A glutamate on an alanine-rich helix stood at the centre of the site examined here, on a DUF2849 domain-containing protein from Alphaproteobacteria. The binder was an antibody Fv, and each mutant was compared with the working design, the best sequence up to that point. All structures and binding effects described below were predicted by computation rather than measured.

Target sequence: MSAPIQKSAAKTKAATQIVTANRLSDGVVVYLAPDGGWIDRIDSALVAEGAEALAEAVAAGKRAEAAQEVVESYPIDVTREGGRLKPLRLREEIRAVGPTVRPDLLRPTGV

Starting Fv: VH: QVQLVQSGAEVKKPGASVKVSCKAFGYTFIFYTIHWVRQAPGQGLEWVGWILPQLGTINYAQKFQGRVTMTRDTSISTAYMELSRLRSDDTAVYYCARRVRLPGGLAIWGQGTMVTVSS VL: DIQMTQSPSSVSASVGDRVTIACRASESVSNNLNWYQQRPGKAPQLLIYAASSLESGVPSRFSGSGSGTDFTLTINSLQPEDFATYYCQQHSSDSYTFGGGTKLEIK

Modelled complex:
Amino acid sequence: MSAPIQKSAAKTKAATQIVTANRLSDGVVVYLAPDGGWIDRIDSALVAEGAEALAEAVAAGKRAEAAQEVVESYPIDVTREGGRLKPLRLREEIRAVGPTVRPDLLRPTGV
Amino acid sequence: QVQLVQSGAEVKKPGASVKVSCKAFGYTFIFYTIHWVRQAPGQGLEWVGWILPQLGTINYAQKFQGRVTMTRDTSISTAYMELSRLRSDDTAVYYCARRVRLPGGLAIWGQGTMVTVSS
Amino acid sequence: DIQMTQSPSSVSASVGDRVTIACRASESVSNNLNWYQQRPGKAPQLLIYAASSLESGVPSRFSGSGSGTDFTLTINSLQPEDFATYYCQQHSSDSYTFGGGTKLEIK
Repeated sequence: MSAPIQKSAAKTKAATQIVTANRLSDGVVVYLAPDGGWIDRIDSALVAEGAEALAEAVAAGKRAEAAQEVVESYPIDVTREGGRLKPLRLREEIRAVGPTVRPDLLRPTGV
Repeated sequence: QVQLVQSGAEVKKPGASVKVSCKAFGYTFIFYTIHWVRQAPGQGLEWVGWILPQLGTINYAQKFQGRVTMTRDTSISTAYMELSRLRSDDTAVYYCARRVRLPGGLAIWGQGTMVTVSS
Repeated sequence: DIQMTQSPSSVSASVGDRVTIACRASESVSNNLNWYQQRPGKAPQLLIYAASSLESGVPSRFSGSGSGTDFTLTINSLQPEDFATYYCQQHSSDSYTFGGGTKLEIK
């Protein structure tokens, strides 16, 4: 099912990667944090540089899926711009700043 | 207390295989890679590879491709390194080591396992 | 693979001296460089990670500096227990590389 990370040498510098998912409870776009939790702010994500760090981050995402904390965990490529993390793909950049995939979950839940 | 405890010394003949074990204590075994590093007598440190126990993901140094196999048994928190087709220049102390959380280096080391290859 | 060159290969010094050990990478490793101490007959011990960060429990007389290709380990006011071999190690690529070591001997 899940395969080992196999990377060929990139022609340019290798992209830095982070792990993203959707939180199961509310559908919010989240990112794996350094403490092993999940946060909704991309700039606080755990940054994986190199095969070892990526393997650990991917495995943490799979543990969270198995524990039903998140769904669809996967790595994405990012760059650093002015100390901020920016996804290489536009789809992921939009996902980082947009609302959740569950707009109904943005309604106030207070009682 | 976090520690790594390795199997005892081995004496092997050329052409044989050896399998060294590394049992982890005091932390969640599947969260961190286990590295293997060897040191021939009087020589420096040489990285052999790593395994991430959760998924069995491996990365071997090119020098050892085709001769080394790293495995684990998560039920007993134990990593293994097997080296086949042994030669006399494989005589070394073999260490397992664990990296701390990112960023970090290899902070936790086993006591080492002497593997002697002699005819 | 990234080559790591340590210098000097050995150094003689006295208790109380200041010692500097150099490590040079064949290409940039950013700050992905660690320093280890190994006493005779013992496993290596991590001293410095991320080029300059002191590992927990390591005395403050040890310090690391540098980034990119040129790195330095400095030991201020040598103690008897500091006579050992020191290794740098890069982890910027998918393979790990140790320097050849610097043996610190008592004069």

Heavy- and light-chain residues carry the prefixes H: and L:, target residues carry none, and numbering is sequential along each chain. In the starting model the central glutamate, Glu52, accepted hydrogen bonds from H:Thr33, H:His35 and L:Tyr96 and formed a salt bridge with H:Arg99. The heavy-chain loops followed the helix onward past Ala55, Glu56 and Ala59 to Arg63.

With H:Ile30Thr and H:Tyr32Gly, predicted binding went up. These CDR-H1 positions only grazed Arg63 and Glu56, respectively, both before and after mutation. The contacts therefore did not explain the gain, and neither mutation could be credited alone. Both were carried into the working design.

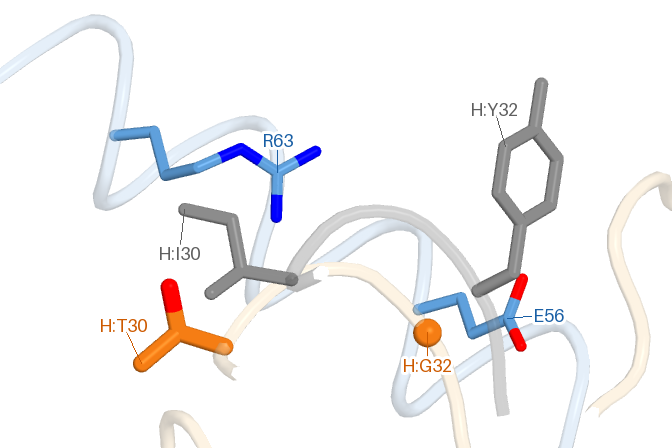
H:Ile30Thr and H:Tyr32Gly near Glu56 and Arg63, with old side chains in gray, new ones in orange and target residues in blue. These views use one predicted model apiece and draw its polar contacts as dashes; the text goes by what most predictions agree on, which may be fewer bonds.

In our computational screen, H:Thr33Arg was predicted to weaken binding greatly. The CDR-H1 threonine had hydrogen-bonded to Glu52 and Glu56, whereas the mutant could not be placed reliably on the target. Although arginine complements glutamate in charge, it was probably too long for so closely fitted a position.

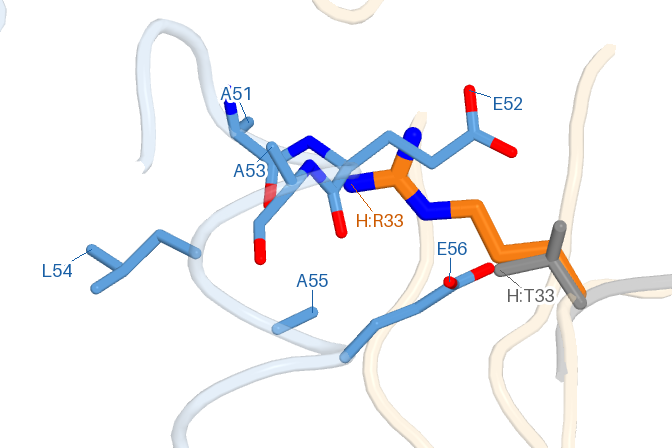
H:Thr33Arg laid onto the working design's pose, beside target residues Ala51 to Glu56.

Binding was next modelled for H:Phe31Val with H:Leu52Arg, and the result was a large loss. H:Phe31 had rested against Arg63, and H:Leu52 of CDR-H2 against Ala55 and Glu56. No dependable complex emerged for the mutant. A long, charged side chain may have fitted poorly over Ala55, though the valine could also have contributed.

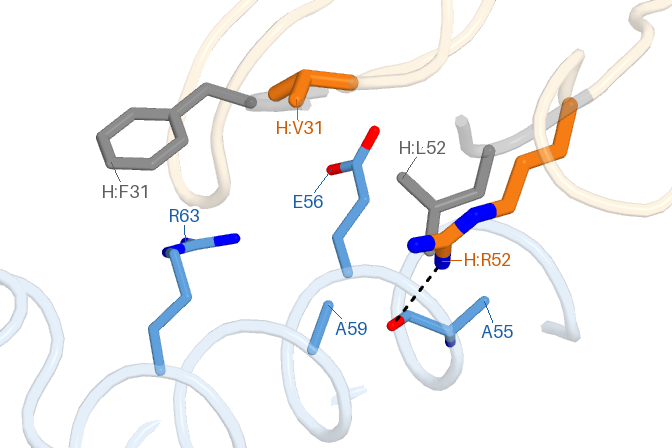
H:Phe31Val and H:Leu52Arg with Ala55, Glu56, Ala59 and Arg63.

For H:Leu52Phe with L:Ser92Asp, expected binding fell sharply. The CDR-L3 serine had made no lasting target contact, and the mutant's bound orientation was uncertain. A rigid phenyl ring might have crowded the helix where leucine had fitted, or the added negative charge might have been unfavorable near an acidic site.

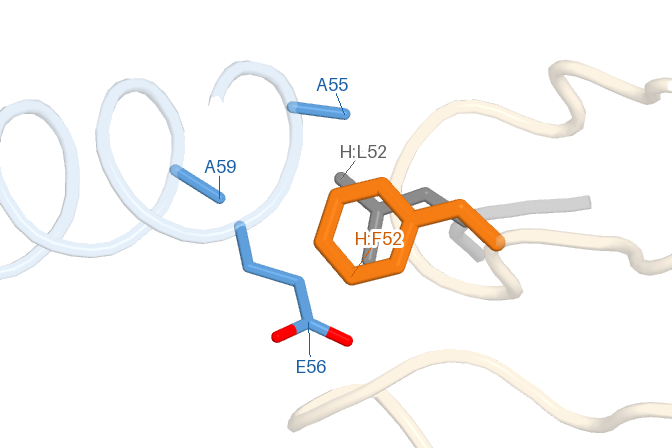
H:Leu52Phe with Ala55, Glu56 and Ala59.

The screen predicted that H:Phe31Arg would strengthen binding. Like the phenylalanine, the arginine lay against Arg63, now bringing like charges close together. Guanidinium groups can stack despite their charge, and arginine is more readily solvated, which may account for the result. Elsewhere, H:Thr57 gained contact with Ala55, while H:Thr33 lost its backbone hydrogen bond to Glu56. The mutation was retained.

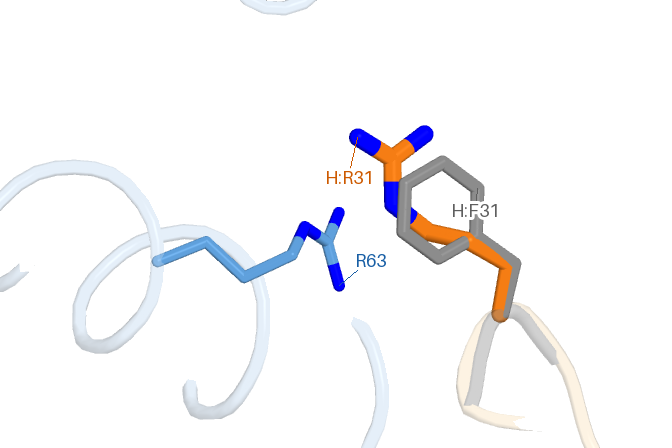
H:Phe31Arg beside Arg63, with the previous binder laid onto the new pose.

When H:Gln54Trp and H:Leu102Glu were examined together, the result was a large predicted loss. H:Gln54 of CDR-H2 had hydrogen-bonded to Arg63 and the backbone of Ala59, and H:Leu102 of CDR-H3 had covered Glu52, Ala53 and Glu56. The mutant gave no trustworthy pose. Either change was a plausible cause, since tryptophan cannot reproduce the bonding of an amide and the new glutamate would face other carboxylates.

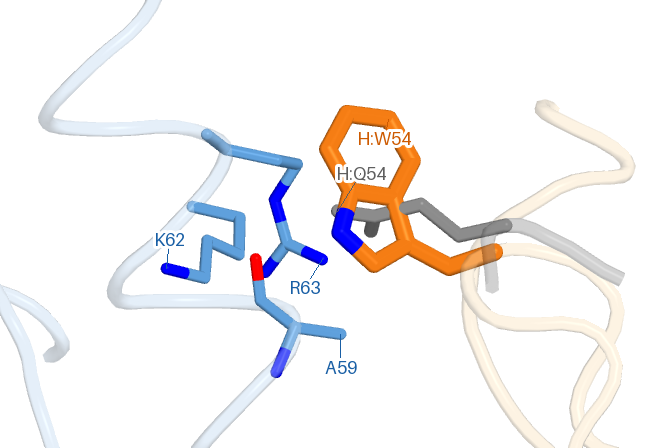
H:Gln54Trp laid onto the working design's pose, near Ala59, Lys62 and Arg63.

With H:Gly32Glu and L:Tyr96Ser, computed binding dropped steeply. The glutamate, like the glycine, only brushed Glu56, but the serine in CDR-L3 lost the tyrosine's hydrogen bond to Glu52. The Fv shifted, and H:Leu55 parted from Val58 and H:Leu102 from Glu56. Serine was presumably too short to deliver its hydroxyl, and charge repulsion at H:Glu32 may have added to the cost.

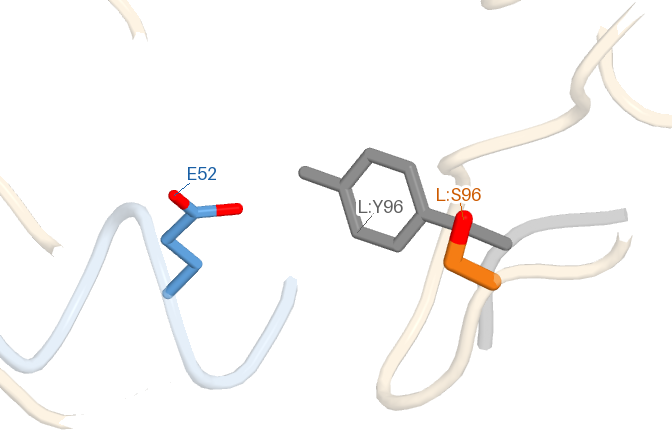
L:Tyr96Ser beside Glu52.

In the screen, H:Gln54Arg was predicted to weaken binding severely. Arginine still lay against Ala59 and Arg63 but made none of the glutamine's hydrogen bonds. This single mutation suggested that filling the space was insufficient: glutamine can both donate to a backbone carbonyl and accept from Arg63, whereas an arginine side chain only donates.

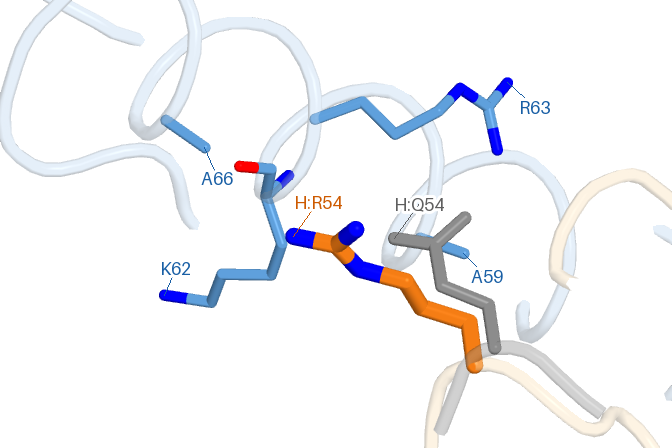
H:Gln54Arg with Ala59, Lys62, Arg63 and Ala66.

Modelling of H:Thr57Arg with H:Asn59Ser returned a large loss relative to the working design. In CDR-H2, the threonine had touched Ala55 and the asparagine had just reached Ala51. The mutant could not be positioned with confidence, so crowding of the helix by the larger arginine remained a conjecture.

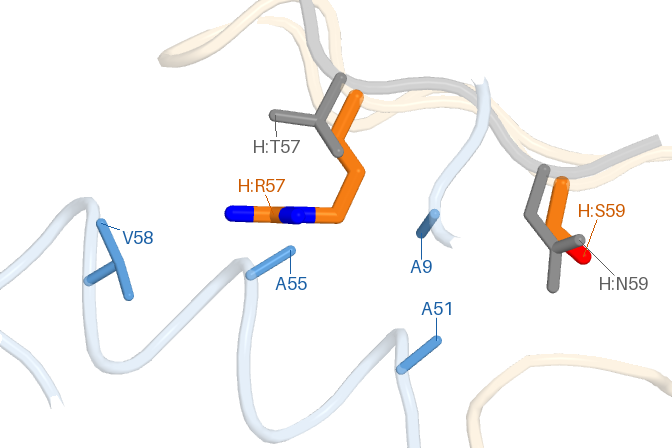
H:Thr57Arg and H:Asn59Ser laid onto the working design's pose, near Ala51, Ala55 and Val58.

For H:Thr33Ala, predicted binding went down. Alanine stayed in contact with Glu52 but had no hydroxyl to bond with it, and H:Leu55 lost contact with Val58. The penalty was milder than with arginine, suggesting that this position tolerated a missing hydrogen bond better than added bulk.

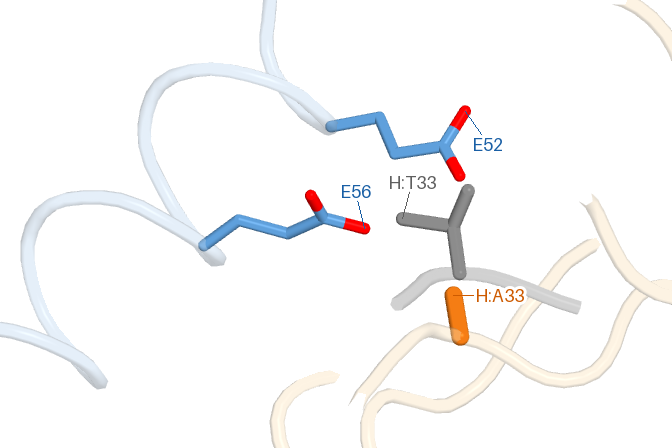
H:Thr33Ala with Glu52 and Glu56.

H:Ile58His was predicted to leave binding about unchanged. Neither side chain at this CDR-H2 position engaged the target consistently, which probably explained why a marked change in chemistry mattered so little. The working design kept its isoleucine.

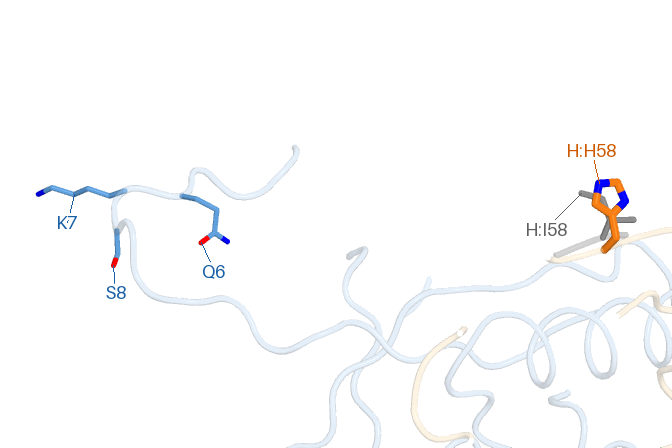
H:Ile58His with target residues Gln6, Lys7 and Ser8.

Binding was then computed for H:Leu55Ile with H:Arg99Ser, and the result was a loss. In CDR-H2, isoleucine kept the leucine's contact with Ala59 but exchanged Val58 for Lys62. In CDR-H3, serine scarcely reached Glu52, with which the arginine had formed a salt bridge. Losing that charge pair seemed the likelier cause, although it was not tested alone.

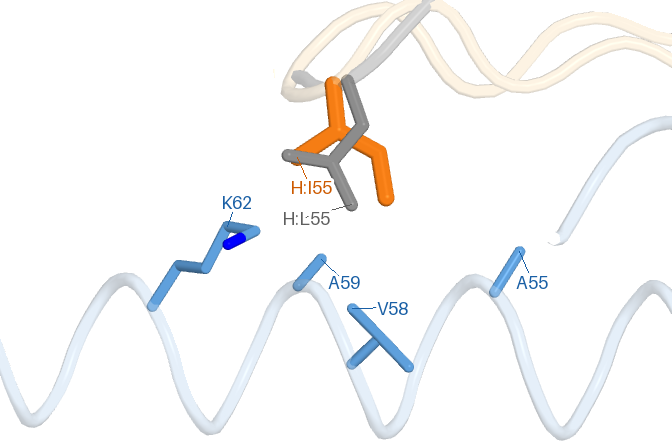
H:Leu55Ile with Ala55, Val58, Ala59 and Lys62.

With H:Leu55Phe and L:Tyr96Ala, modelled binding fell far below that of the working design. Phenylalanine likewise traded Val58 for Lys62, while alanine gave up the tyrosine's hydrogen bond to Glu52. The pose shifted, and new hydrogen bonds from H:Thr33 to Glu56 did not compensate. Both mutants lacking L:Tyr96 had moved, hinting that it helped to orient the Fv, though each carried another mutation.

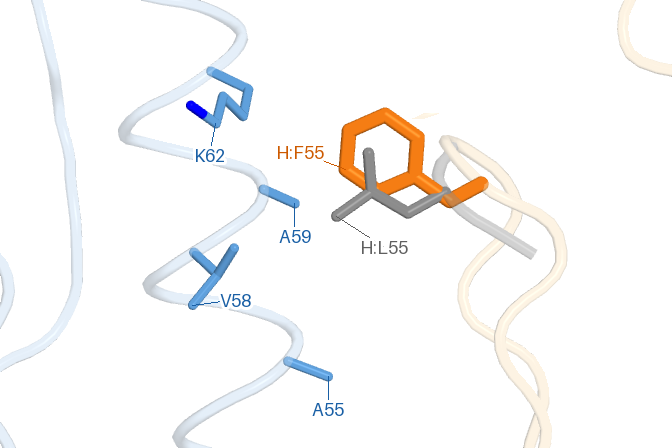
H:Leu55Phe with Ala55, Val58, Ala59 and Lys62.

Our screen predicted that H:Ile58Val with H:Arg99Ile would weaken binding greatly. H:Val58 stayed clear of the target, like its predecessor, while H:Ile99 only skimmed Glu52 and the Fv changed position. Since H:Ile58 had already tolerated histidine, suspicion fell mainly on the loss of the arginine's reach and positive charge.

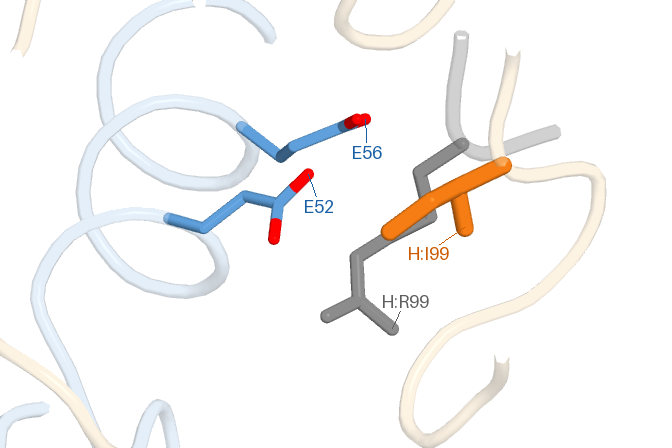
H:Arg99Ile with Glu52 and Glu56.

When H:Leu52His and L:Asn32Tyr were examined together, the result was a predicted gain. Histidine preserved the leucine's contact with Ala55 and added a hydrogen bond to Glu56. In CDR-L1, tyrosine lightly touched Glu49, where asparagine had made no steady contact. As the pose adjusted, H:Leu55 met Ala55, H:Thr57 left it, and H:Leu102 withdrew from Glu56. Being more compact than arginine or phenylalanine and more polar than leucine, histidine may have suited this boundary between alanine and glutamate, but its effect was not isolated. Both mutations joined the working design.

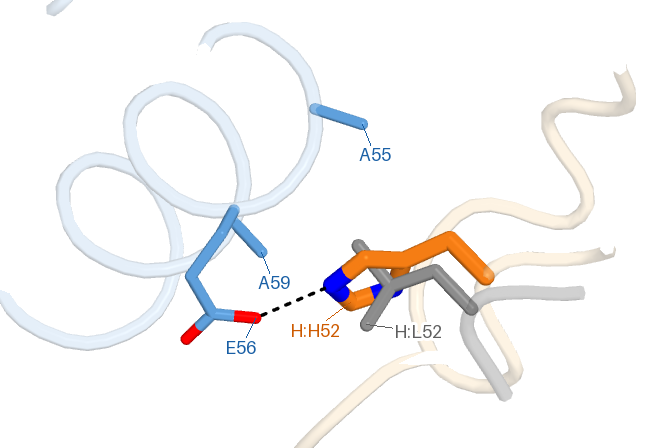
H:Leu52His with Ala55, Glu56 and Ala59.

For H:Trp50His with L:Tyr32Arg, expected binding went down sharply. The CDR-H2 tryptophan had spanned Ala51, Glu52 and Ala55, whereas histidine reached only Glu52. L:Arg32 formed a salt bridge with Glu49 and H:His52 settled against Glu56, but packing was lost between H:Gln54 and Arg63 and between H:Leu102 and Glu52. A peripheral charge pair apparently could not replace the broad indole surface over the alanines.

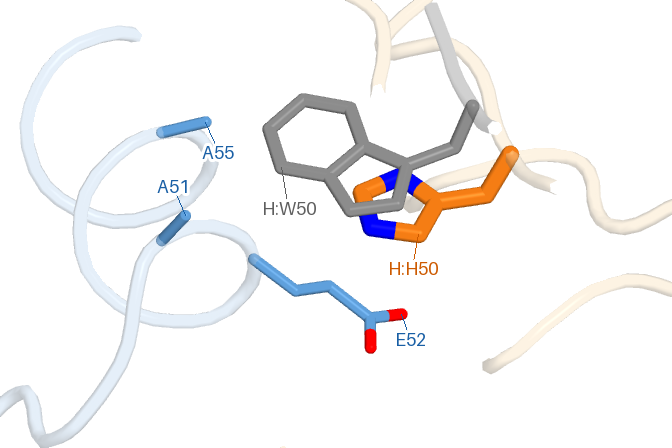
H:Trp50His with Ala51, Glu52 and Ala55.

In the screen, H:Thr33Tyr with H:Leu102Ile was predicted to weaken binding severely. The threonine had bonded to Glu52 and the leucine had rested on Glu52 and Ala53, but no reliable arrangement was found for their replacements. Tyrosine may have overfilled the threonine's place, as proposed for arginine, although a cost from isoleucine's different branching could not be excluded.

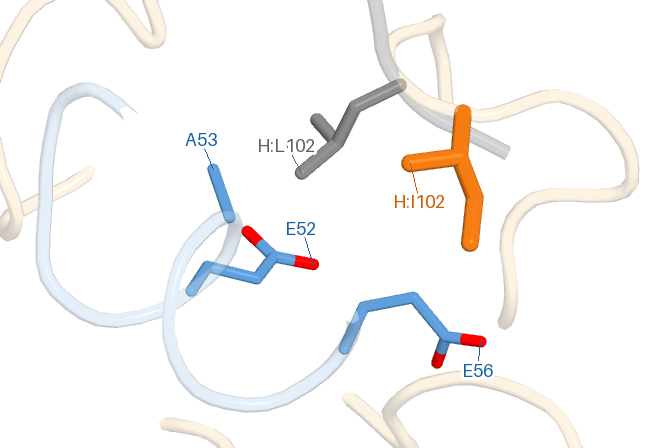
H:Leu102Ile laid onto the working design's pose, near Glu52, Ala53 and Glu56.

Binding was modelled for H:Gly32Tyr with H:Gln54Met, and the result was a large loss. The tyrosine, like the glycine, made only glancing contact with Glu56. Methionine lay along Ala59, Lys62 and Arg63 without the glutamine's hydrogen bonds, and H:His52 now touched Glu56 without bonding to it. The outcome agreed with a need for the glutamine's amide, though restoring the tyrosine may also have undone part of an earlier gain.

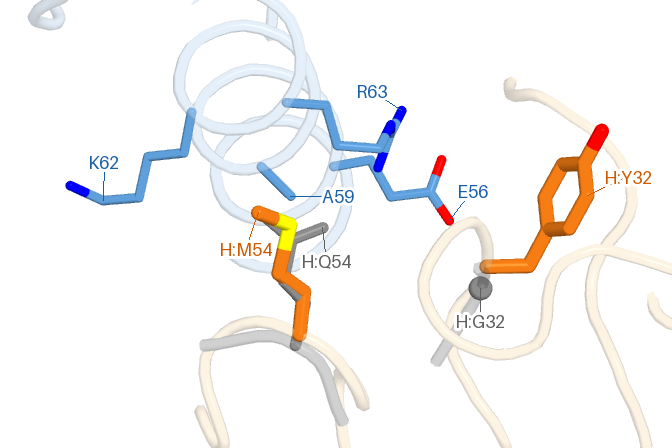
H:Gly32Tyr and H:Gln54Met with Glu56, Ala59, Lys62 and Arg63.

The best design of the series thus carried H:Ile30Thr, H:Phe31Arg, H:Tyr32Gly, H:Leu52His and L:Asn32Tyr, and it was predicted to bind far better than the starting Fv. Its interface was modelled with confidence and also included L:Asp94, which lay against Gly50 and Ala51 and hydrogen-bonded to the backbone of Ala51.

Final Fv: VH: QVQLVQSGAEVKKPGASVKVSCKAFGYTFTRGTIHWVRQAPGQGLEWVGWIHPQLGTINYAQKFQGRVTMTRDTSISTAYMELSRLRSDDTAVYYCARRVRLPGGLAIWGQGTMVTVSS VL: DIQMTQSPSSVSASVGDRVTIACRASESVSNYLNWYQQRPGKAPQLLIYAASSLESGVPSRFSGSGSGTDFTLTINSLQPEDFATYYCQQHSSDSYTFGGGTKLEIK

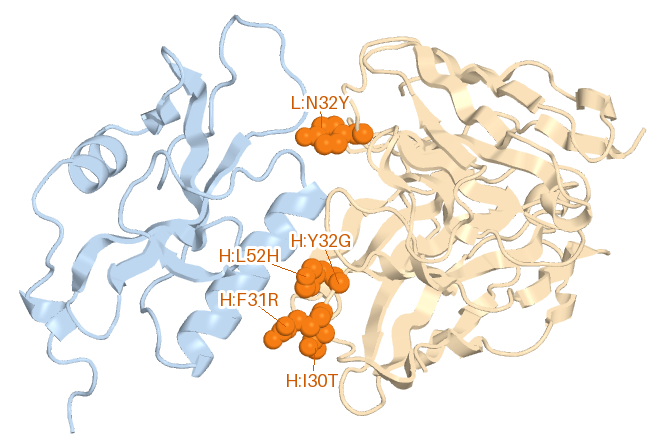
The whole final complex, with the target in pale blue, the binder in pale orange and side chains that differ from the start as orange spheres.

Taken together, the predictions favored a binder that surrounded Glu52 with hydrogen-bond donors, from H:Thr33, H:His35 and L:Tyr96, and met its charge with H:Arg99. They favored nonpolar cover for the neighboring alanines and Val58, supplied by the broad ring of H:Trp50 and by H:Leu55 and H:Leu102. Farther along the helix they preferred the amide of H:Gln54, bonded to Arg63 and the Ala59 backbone, and arginine over phenylalanine at H:31. A compact donor facing Glu56 at H:52 and glycine at H:32 also belonged to the preferred design, although each was supported only as part of a pair.

The changes to avoid, on the same computed evidence, were bulky residues at H:33, arginine or phenylalanine at H:52, a smaller ring at H:50, and replacements that gave up the polar contacts of H:Thr33, H:Gln54, H:Arg99 or L:Tyr96. Charge alone was a poor guide, since most mutants that added an arginine near this acidic site fared badly, while the favored arginine lay beside Arg63. The models instead appeared to reward side chains whose size and hydrogen-bonding geometry matched their own part of the helix.